# A minibinder against a putative integrase-resolvase

The target was a putative site-specific integrase-resolvase from Haloechinothrix halophila.

Target sequence: MSALLDDHGRLTKDEIESLPRVLTPSEFARLFGVGKSTVYDAIGTGRLPIEPIRIGNRWMFPTLPVIRLLGYEADRAAAEEGR

Starting binder sequence: MSVEEEAERFVEELMRREKGGELLSEEDKQSIIWAAYLFFMDLSRNPSRRARRRARRRIRAVFRRRVRRAARRRAQ

Co-folded model of the target and the binder:
């Protein structure tokens, strides 16, 4: 899944459809193609393109806004409405 | 120059230089700047020519995907 990000940062439709509904900071970093420490630093400064959500003691990122930020089509949200 | 200023400048240059920038909404522009900001933050932690090329390439990819999406919405 994440191997394609190293070449052109491109995700296939199948890869998008298989993403979990929320991302851990590690998953967010891998999807964006940045270091995990960069993501944690951004959380600490509040300078994030997507507002993280708190689930228990963990920060999580909603997947759909992340995909939309990267410029992918958002049709997946309509198809996933039943979840 | 701050990472924020670098990101804004790079994206503004993309908007001028690359085809289709005129199709992008203000929301599109701000989204690309936010992506660029994160990529440049990452670059600043371990700077190299290879890392800089990768960051710029990724920002262009985001830009082009949003342009393609915008163009699709207008082609009716």
């Amino acid at each position: 899944m994440s191997a394609l990000l190293d070449d052109h940062g491109r995700l296939t439709k199948d890869e998008i459809e298989s993403l979990p509904r929320v991302l851990t900071p590690s998953e967010f970093a891998r999807l964006f193609g940045v270091g995990k420490s960069t993501v944690y630093d951004a959380i600490g400064t509040g300078r994030l393109p997507i507002e993280p959500i708190r689930i228990g003691n963990r920060w999580m990122f909603p997947t759909l806004p992340v995909i939309r930020l990267l410029g992918y089509e958002a049709d997946r949200a309509a198809a996933e409405e039943g979840r | 120059m701050s990472v924020e200023e670098e990101a804004e400048r790079f994206v503004e240059e993309l908007m001028r230089r690359e085809k289709g920038g005129e199709l992008l909404s203000e929301e599109d522009k701000q989204s690309i700047i936010w992506a660029a900001y994160l990529f440049f933050m990452d670059l600043s932690r371990n700077p190299s020519r290879r890392a800089r090329r990768r960051a710029r390439r990724r920002i262009r990819a985001v830009f082009r995907r949003r342009v393609r999406r915008a163009a699709r919405r207008r082609a009716q």

All structures and binding effects described here were computed, not measured.

## The target's L69–L70 and F28–F32 surfaces

The first mutant was S31G/R66E. Binder S31, in helix 2, had grazed target L69, and R66, in helix 3, had hydrogen-bonded to the backbone of target R68 and L69. Set against the starting sequence, this mutant was a weaker predicted binder and was dropped. G31 only brushed target P49, and E66 only brushed target L69. Glutamate cannot donate hydrogen bonds to backbone carbonyls, and glycine tends to destabilize helices, so either replacement could have been responsible.

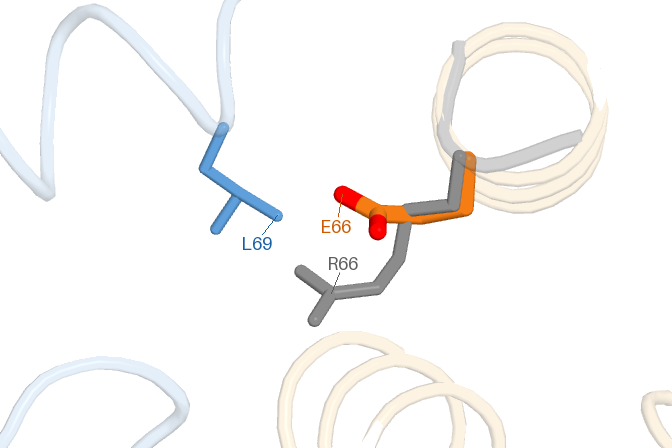
R66E near target L69, with the old binder laid onto the new pose, the old side chain gray, the new one orange and the target residue blue. The close-ups each come from a single predicted structure, whose polar contacts are dashed; the discussion ignores those that don't recur across predictions.

V62Y replaced a helix 3 valine that had rested on target L70. With it, the modelled complex seemed more loosely bound, and valine stayed. Y62 touched target L69 and L70 and bonded to the L69 backbone, but binder R65 lost its hold on target L70 and Y72. The ring may have made its contacts at a neighbor's expense.

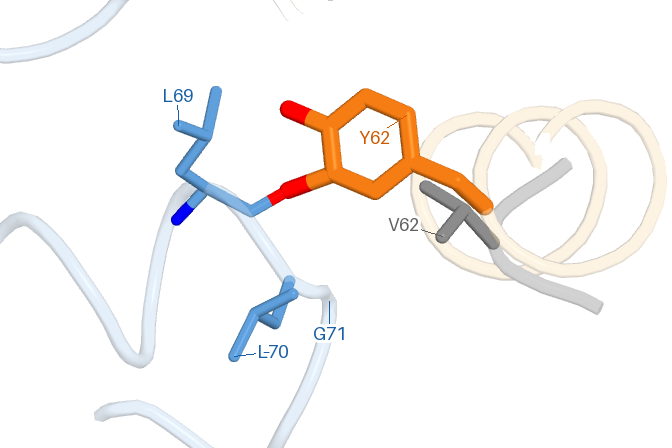
V62Y beside target L69, L70 and G71.

L38W enlarged a helix 2 residue that had lain against target F28 and F32. The complex was predicted to form less readily, so leucine was retained. W38 kept target F28 and reached V34, V39, A42, L48 and P49, but left F32, while binder D42 stopped packing against target T38. The bulky indole probably disturbed the local fit despite its longer reach.

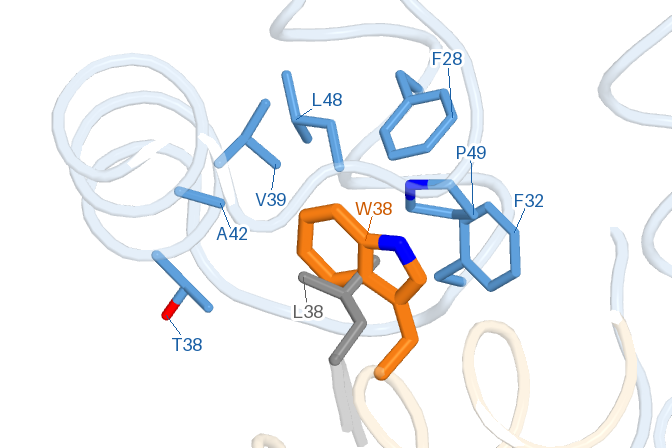
L38W among target F28, F32, V39, A42, L48 and P49.

## Target R47 and the loops at G33 and G71

E4F replaced a helix 1 glutamate that had formed a salt bridge with target R47. Its computed binding was stronger than that of the starting sequence, and it became the parent sequence for the next mutant. F4 made no lasting target contact. Binder M41 gained one with target D41, but other contacts disappeared, so the contacts did not readily explain the gain.

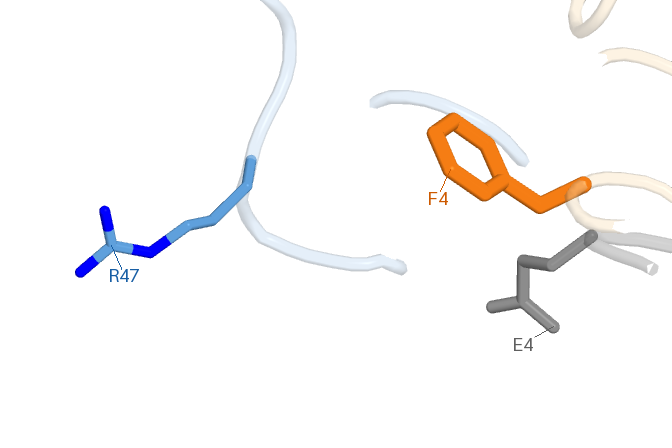
E4F near target R47.

In F39R/R66H, binder F39 in helix 2 had touched target F32 and V34, and R66 had bonded to the backbone of target R68. Per the model, the pair probably enhanced recognition of the target, and both replacements joined the parent sequence. R39 lay along target G33 and V34 and hydrogen-bonded to the G33 backbone, while H66 bonded to the backbone of target L69 and G71. Exposed backbone plausibly suited these polar side chains, although neither could be credited alone.

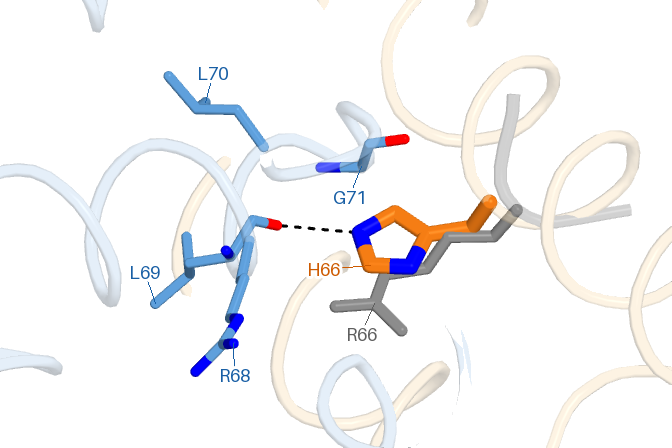
R66H beside target R68, L69, L70 and G71.

S31A/R39F changed the serine now resting on target L69 and the arginine bonded to target G33. Compared with the parent sequence, the mutant was expected to be a weaker binder and was not kept. A31 still touched target L69, while F39 returned to target F32 and V34 without the backbone bond. This suggested that R39 was useful, though an effect of S31A could not be excluded.

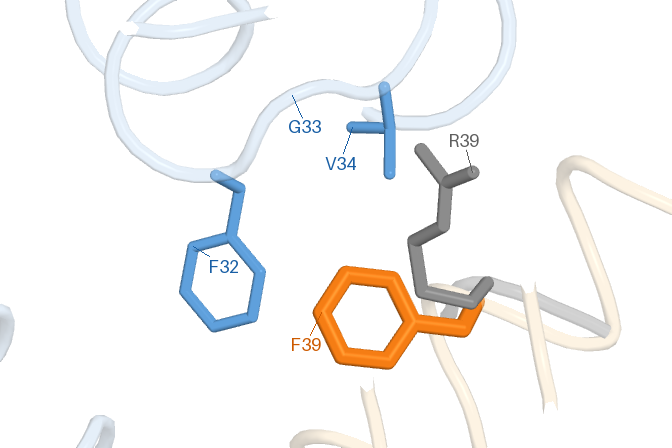
R39F beside target F32, G33 and V34.

E27F/D42G altered two helix 2 residues. Binder E27 had no regular partner, whereas D42 had sat against target V34 and T38, hydrogen-bonding to T38 and the G35 backbone. The modelled complex seemed far more loosely bound, and the parent sequence stood. No reliable pose emerged. The likeliest cause was the loss of a carboxylate able to accept bonds from both a backbone amide and a hydroxyl, though the replacements were not separated.

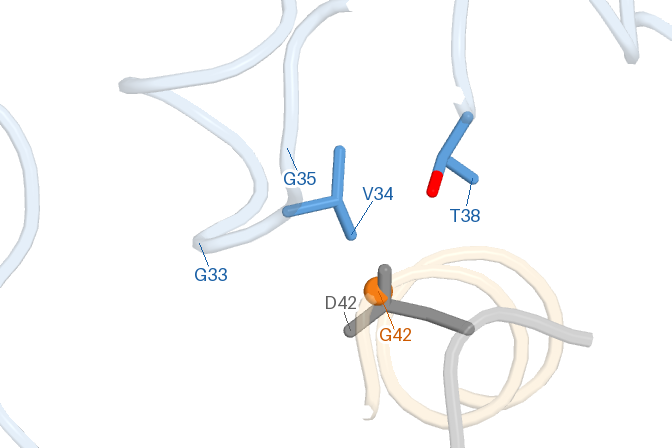
D42G near target G33, V34, G35 and T38.

D42R/R69M replaced the same aspartate along with binder R69 in helix 3, which had bonded to the backbone of target R68 and Y72 and touched G71 and E73. The complex was predicted to form far less readily, and the mutant was discarded. Its placement was uncertain. Arginine, like glycine, lacks aspartate's acceptor side chain, which again implicated position 42, but losing the bonds of R69 may also have mattered.

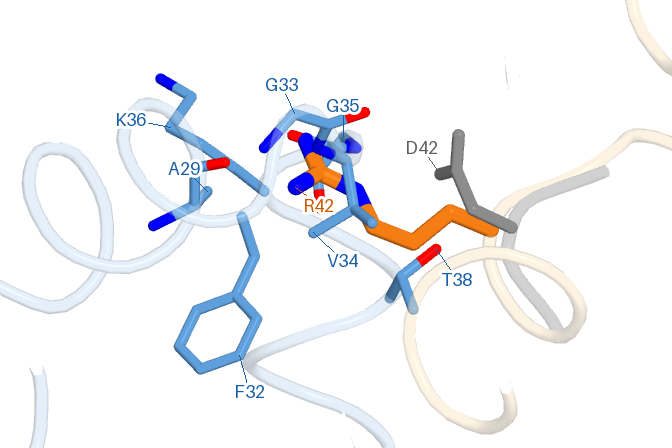
D42R laid onto the earlier design's pose, near target V34, G35, K36 and T38.

H66M replaced the histidine bonded to the backbone of target L69 and G71. Its predicted binding was weaker than that of the parent sequence, so histidine remained. M66 touched both target residues but bonded to neither, suggesting that this site rewarded hydrogen bonding over packing alone.

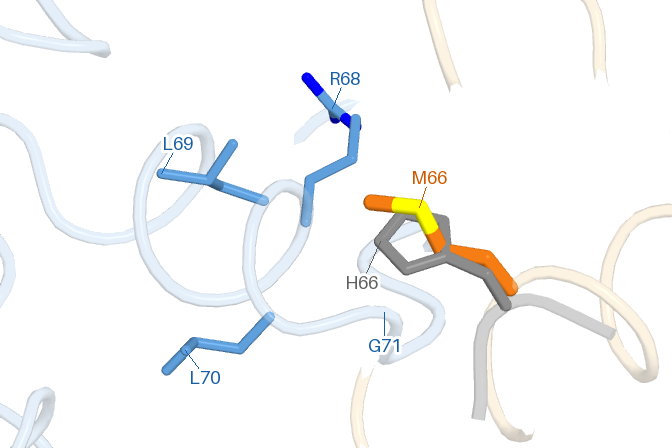
H66M beside target R68, L69, L70 and G71.

## The target's S37–R47 stretch

R45W/R73F replaced two arginines. Binder R45, in helix 2, had hydrogen-bonded to target S37 and formed a salt bridge with target D41, while binder R73 had no consistent contact. Per the model, the pair probably impaired recognition severely, and it was dropped. W45 merely leaned on target D41, and F73 stayed unengaged. The lost polar interactions at position 45 were the more likely cause.

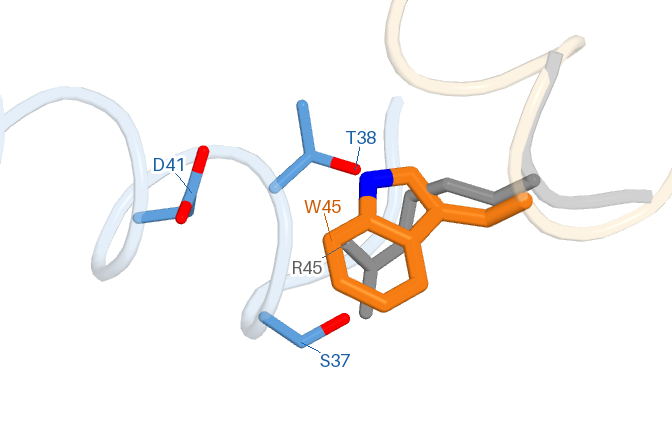
R45W beside target S37, T38 and D41.

Y37Q changed a helix 2 tyrosine that had only skimmed target R47. Set against the parent sequence, it was an equivalent binder in the prediction and was not adopted. Q37 found no stable partner, and target R47 traded its contact with binder W34 for one with F4. The tyrosine apparently contributed little.

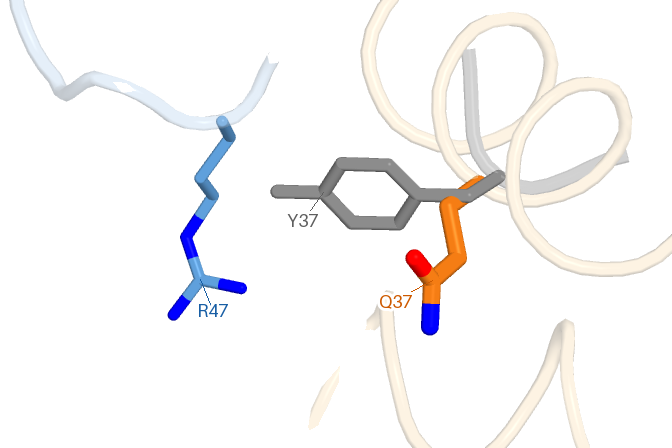
Y37Q near target R47.

## The target's H8 loop, Y72 loop and F32 region

R58Y/R65Y lay in helix 3. Binder R58 had touched target H8, and R65 had lain against target G71 and Y72, bonding to Y72 and the L70 backbone. The modelled complex seemed about as tightly bound, leaving the parent sequence unchanged. Y58 touched target H8 and F32 and bonded to the L31 backbone, while Y65 contacted target G9, R10, G71 and Y72. These gains may have offset the lost bonds of R65.

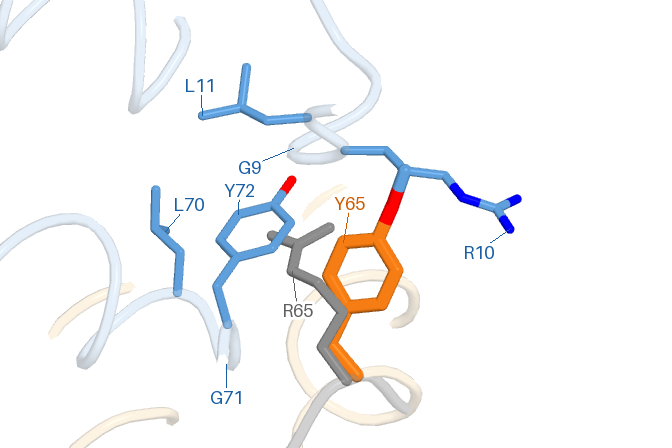
R65Y among target G9, R10, L70, G71 and Y72.

L38E/R65V replaced the leucine on target F28 and F32 and the arginine bonded to target L70 and Y72. The complex was computed to form far less readily, and neither replacement was kept. There was no dependable pose to inspect. A charge facing two phenylalanines would be costly to bury, and valine's side chain cannot hydrogen-bond, so both were plausible causes.

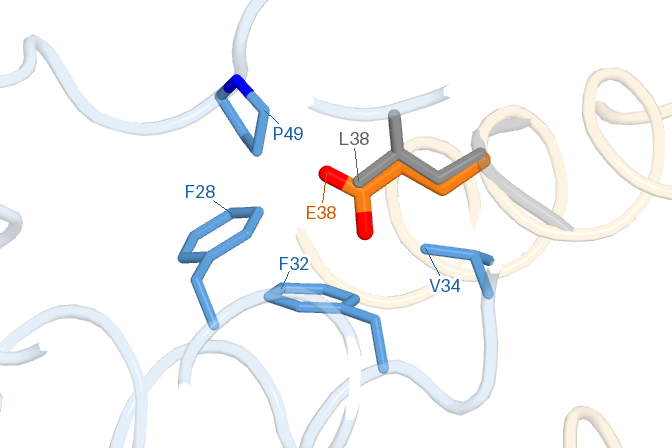
L38E laid onto the earlier design's pose, near target F28, F32, V34 and P49.

R39E/R65L changed the arginines bonded to the backbone of target G33 and L70, respectively. Its expected binding was far weaker than that of the parent sequence, which was retained. The binder could not be placed with confidence. Neither new side chain could donate a hydrogen bond, a likely reason, although their shares of the loss were unknown.

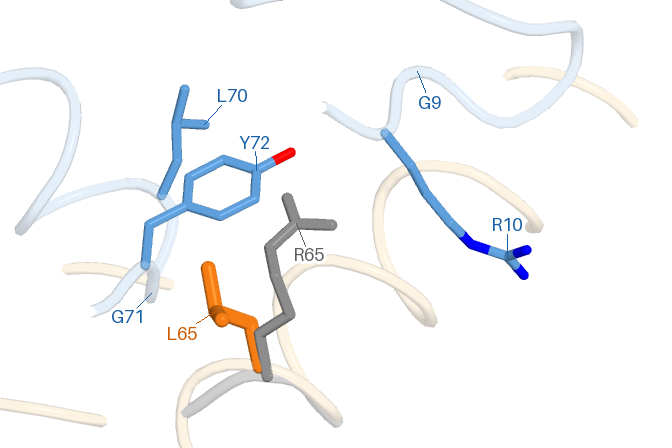
R65L laid onto the earlier design's pose, near target G9, R10, L70, G71 and Y72.

L38E was then made alone, at the leucine facing target F28 and F32. Per the model, it probably impaired recognition greatly, and it was rejected. Again no clear pose emerged, so this replacement sufficed without R65V. Together with L38W, it suggested a site suited to a nonpolar side chain of moderate size.

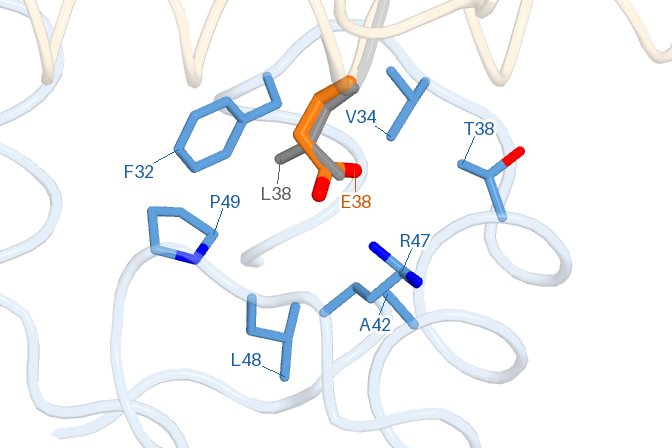
L38E laid onto the earlier design's pose, near target F32, V34, A42, L48 and P49.

In R57H/R65Y, binder R57 in helix 3 had touched target H8, and R65 had bonded to target L70 and Y72. Against the parent sequence, the mutant was a far weaker predicted binder and was set aside. H57 lost touch with the target. Y65 contacted target R10, G71 and Y72 and bonded to the G71 backbone, while binder H66 lost its bond there and R45 lost its bond to target S37. Since R65Y had been tolerated alongside R58Y, suspicion fell on R57H, unless Y58 had masked a cost of Y65.

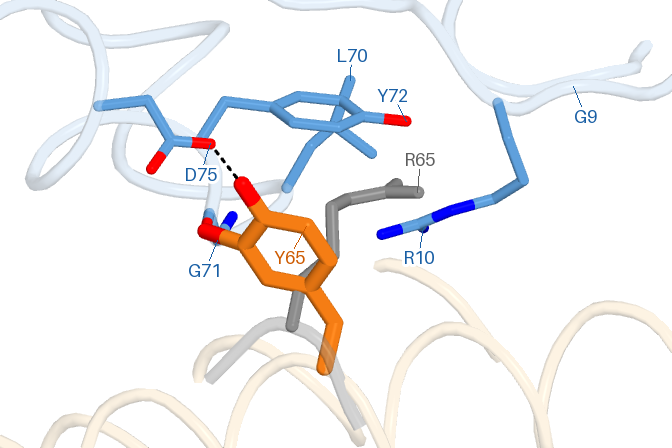
R65Y among target G9, R10, L70, G71, Y72 and D75.

W34F/R58F replaced a helix 2 tryptophan lying on target R47, L48 and P49, and an arginine touching target H8. With this pair, the modelled complex seemed more tightly bound, and the mutant became the parent sequence. F34 kept the tryptophan's partners and added target F32 and L69, while F58 settled against target G9, F32 and L70. The two rings probably covered the hydrophobic surface around target F32 more fully, though neither was tested alone.

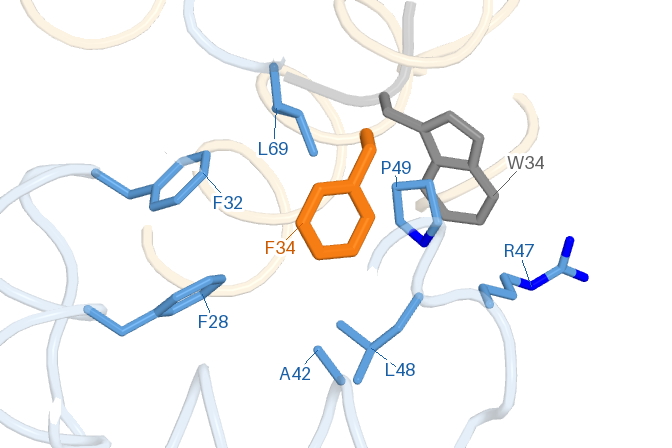
W34F among target F28, F32, R47, L48, P49 and L69.

R17E/S48G changed binder R17 in helix 1 and S48 in a loop, neither in sustained contact with the target. The complex was predicted to form about as readily, and the parent sequence was kept. Both new residues also remained off the interface, which probably explained the neutral result.

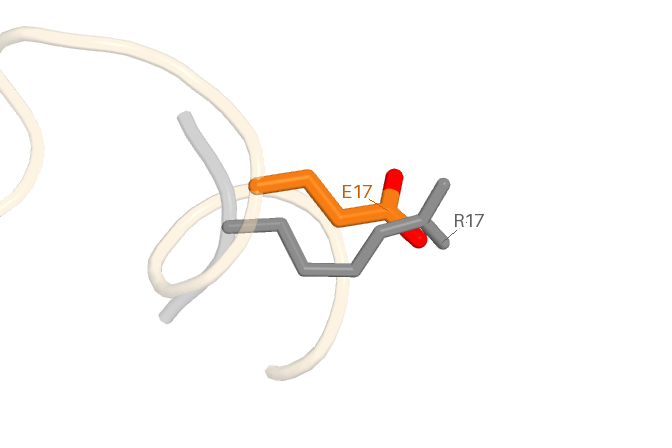
R17E, with no target residue close enough to be drawn.

## The interface as a whole

The best design overall carried E4F/W34F/F39R/R58F/R66H. It was predicted to bind far better than the starting sequence, with a confidently modelled interface.

Final binder sequence: MSVFEEAERFVEELMRREKGGELLSEEDKQSIIFAAYLRFMDLSRNPSRRARRRARRFIRAVFRRHVRRAARRRAQ

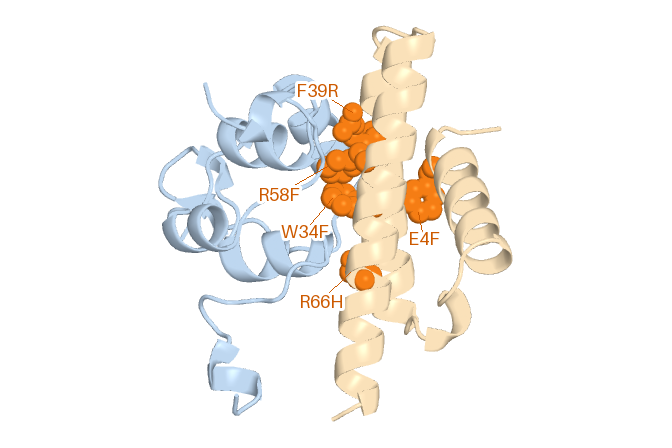
The final complex, with the target pale blue, the binder pale orange and side chains that differ from the start as orange spheres.

The predictions favored a hydrophobic center on target F28, F32, L48, P49, L69 and L70. The binder supplied it with leucine at 38, a compact valine at 62, and phenylalanines at 34 and 58, the last two supported only as a pair. Phenylalanine was also preferred to glutamate at binder position 4, near target R47, for unclear reasons.

Around that center, they favored matched polar groups: binder D42 for target G35 and T38, and binder R45 for target D41. Exposed target backbone was best met by hydrogen-bond donors, with binder R39 near target F32 and G33, and binder R65, H66 and R69 along target R68 to Y72. Except at position 66, this evidence came from paired replacements, and tyrosine at 65 was tolerated in one pairing.

The predictions disfavored glutamate or tryptophan at binder position 38, tyrosine at 62 and methionine at 66, as well as the pairs that removed R39, D42, R45 or R57. A larger side chain with more contacts was no advantage where its neighbors lost their own.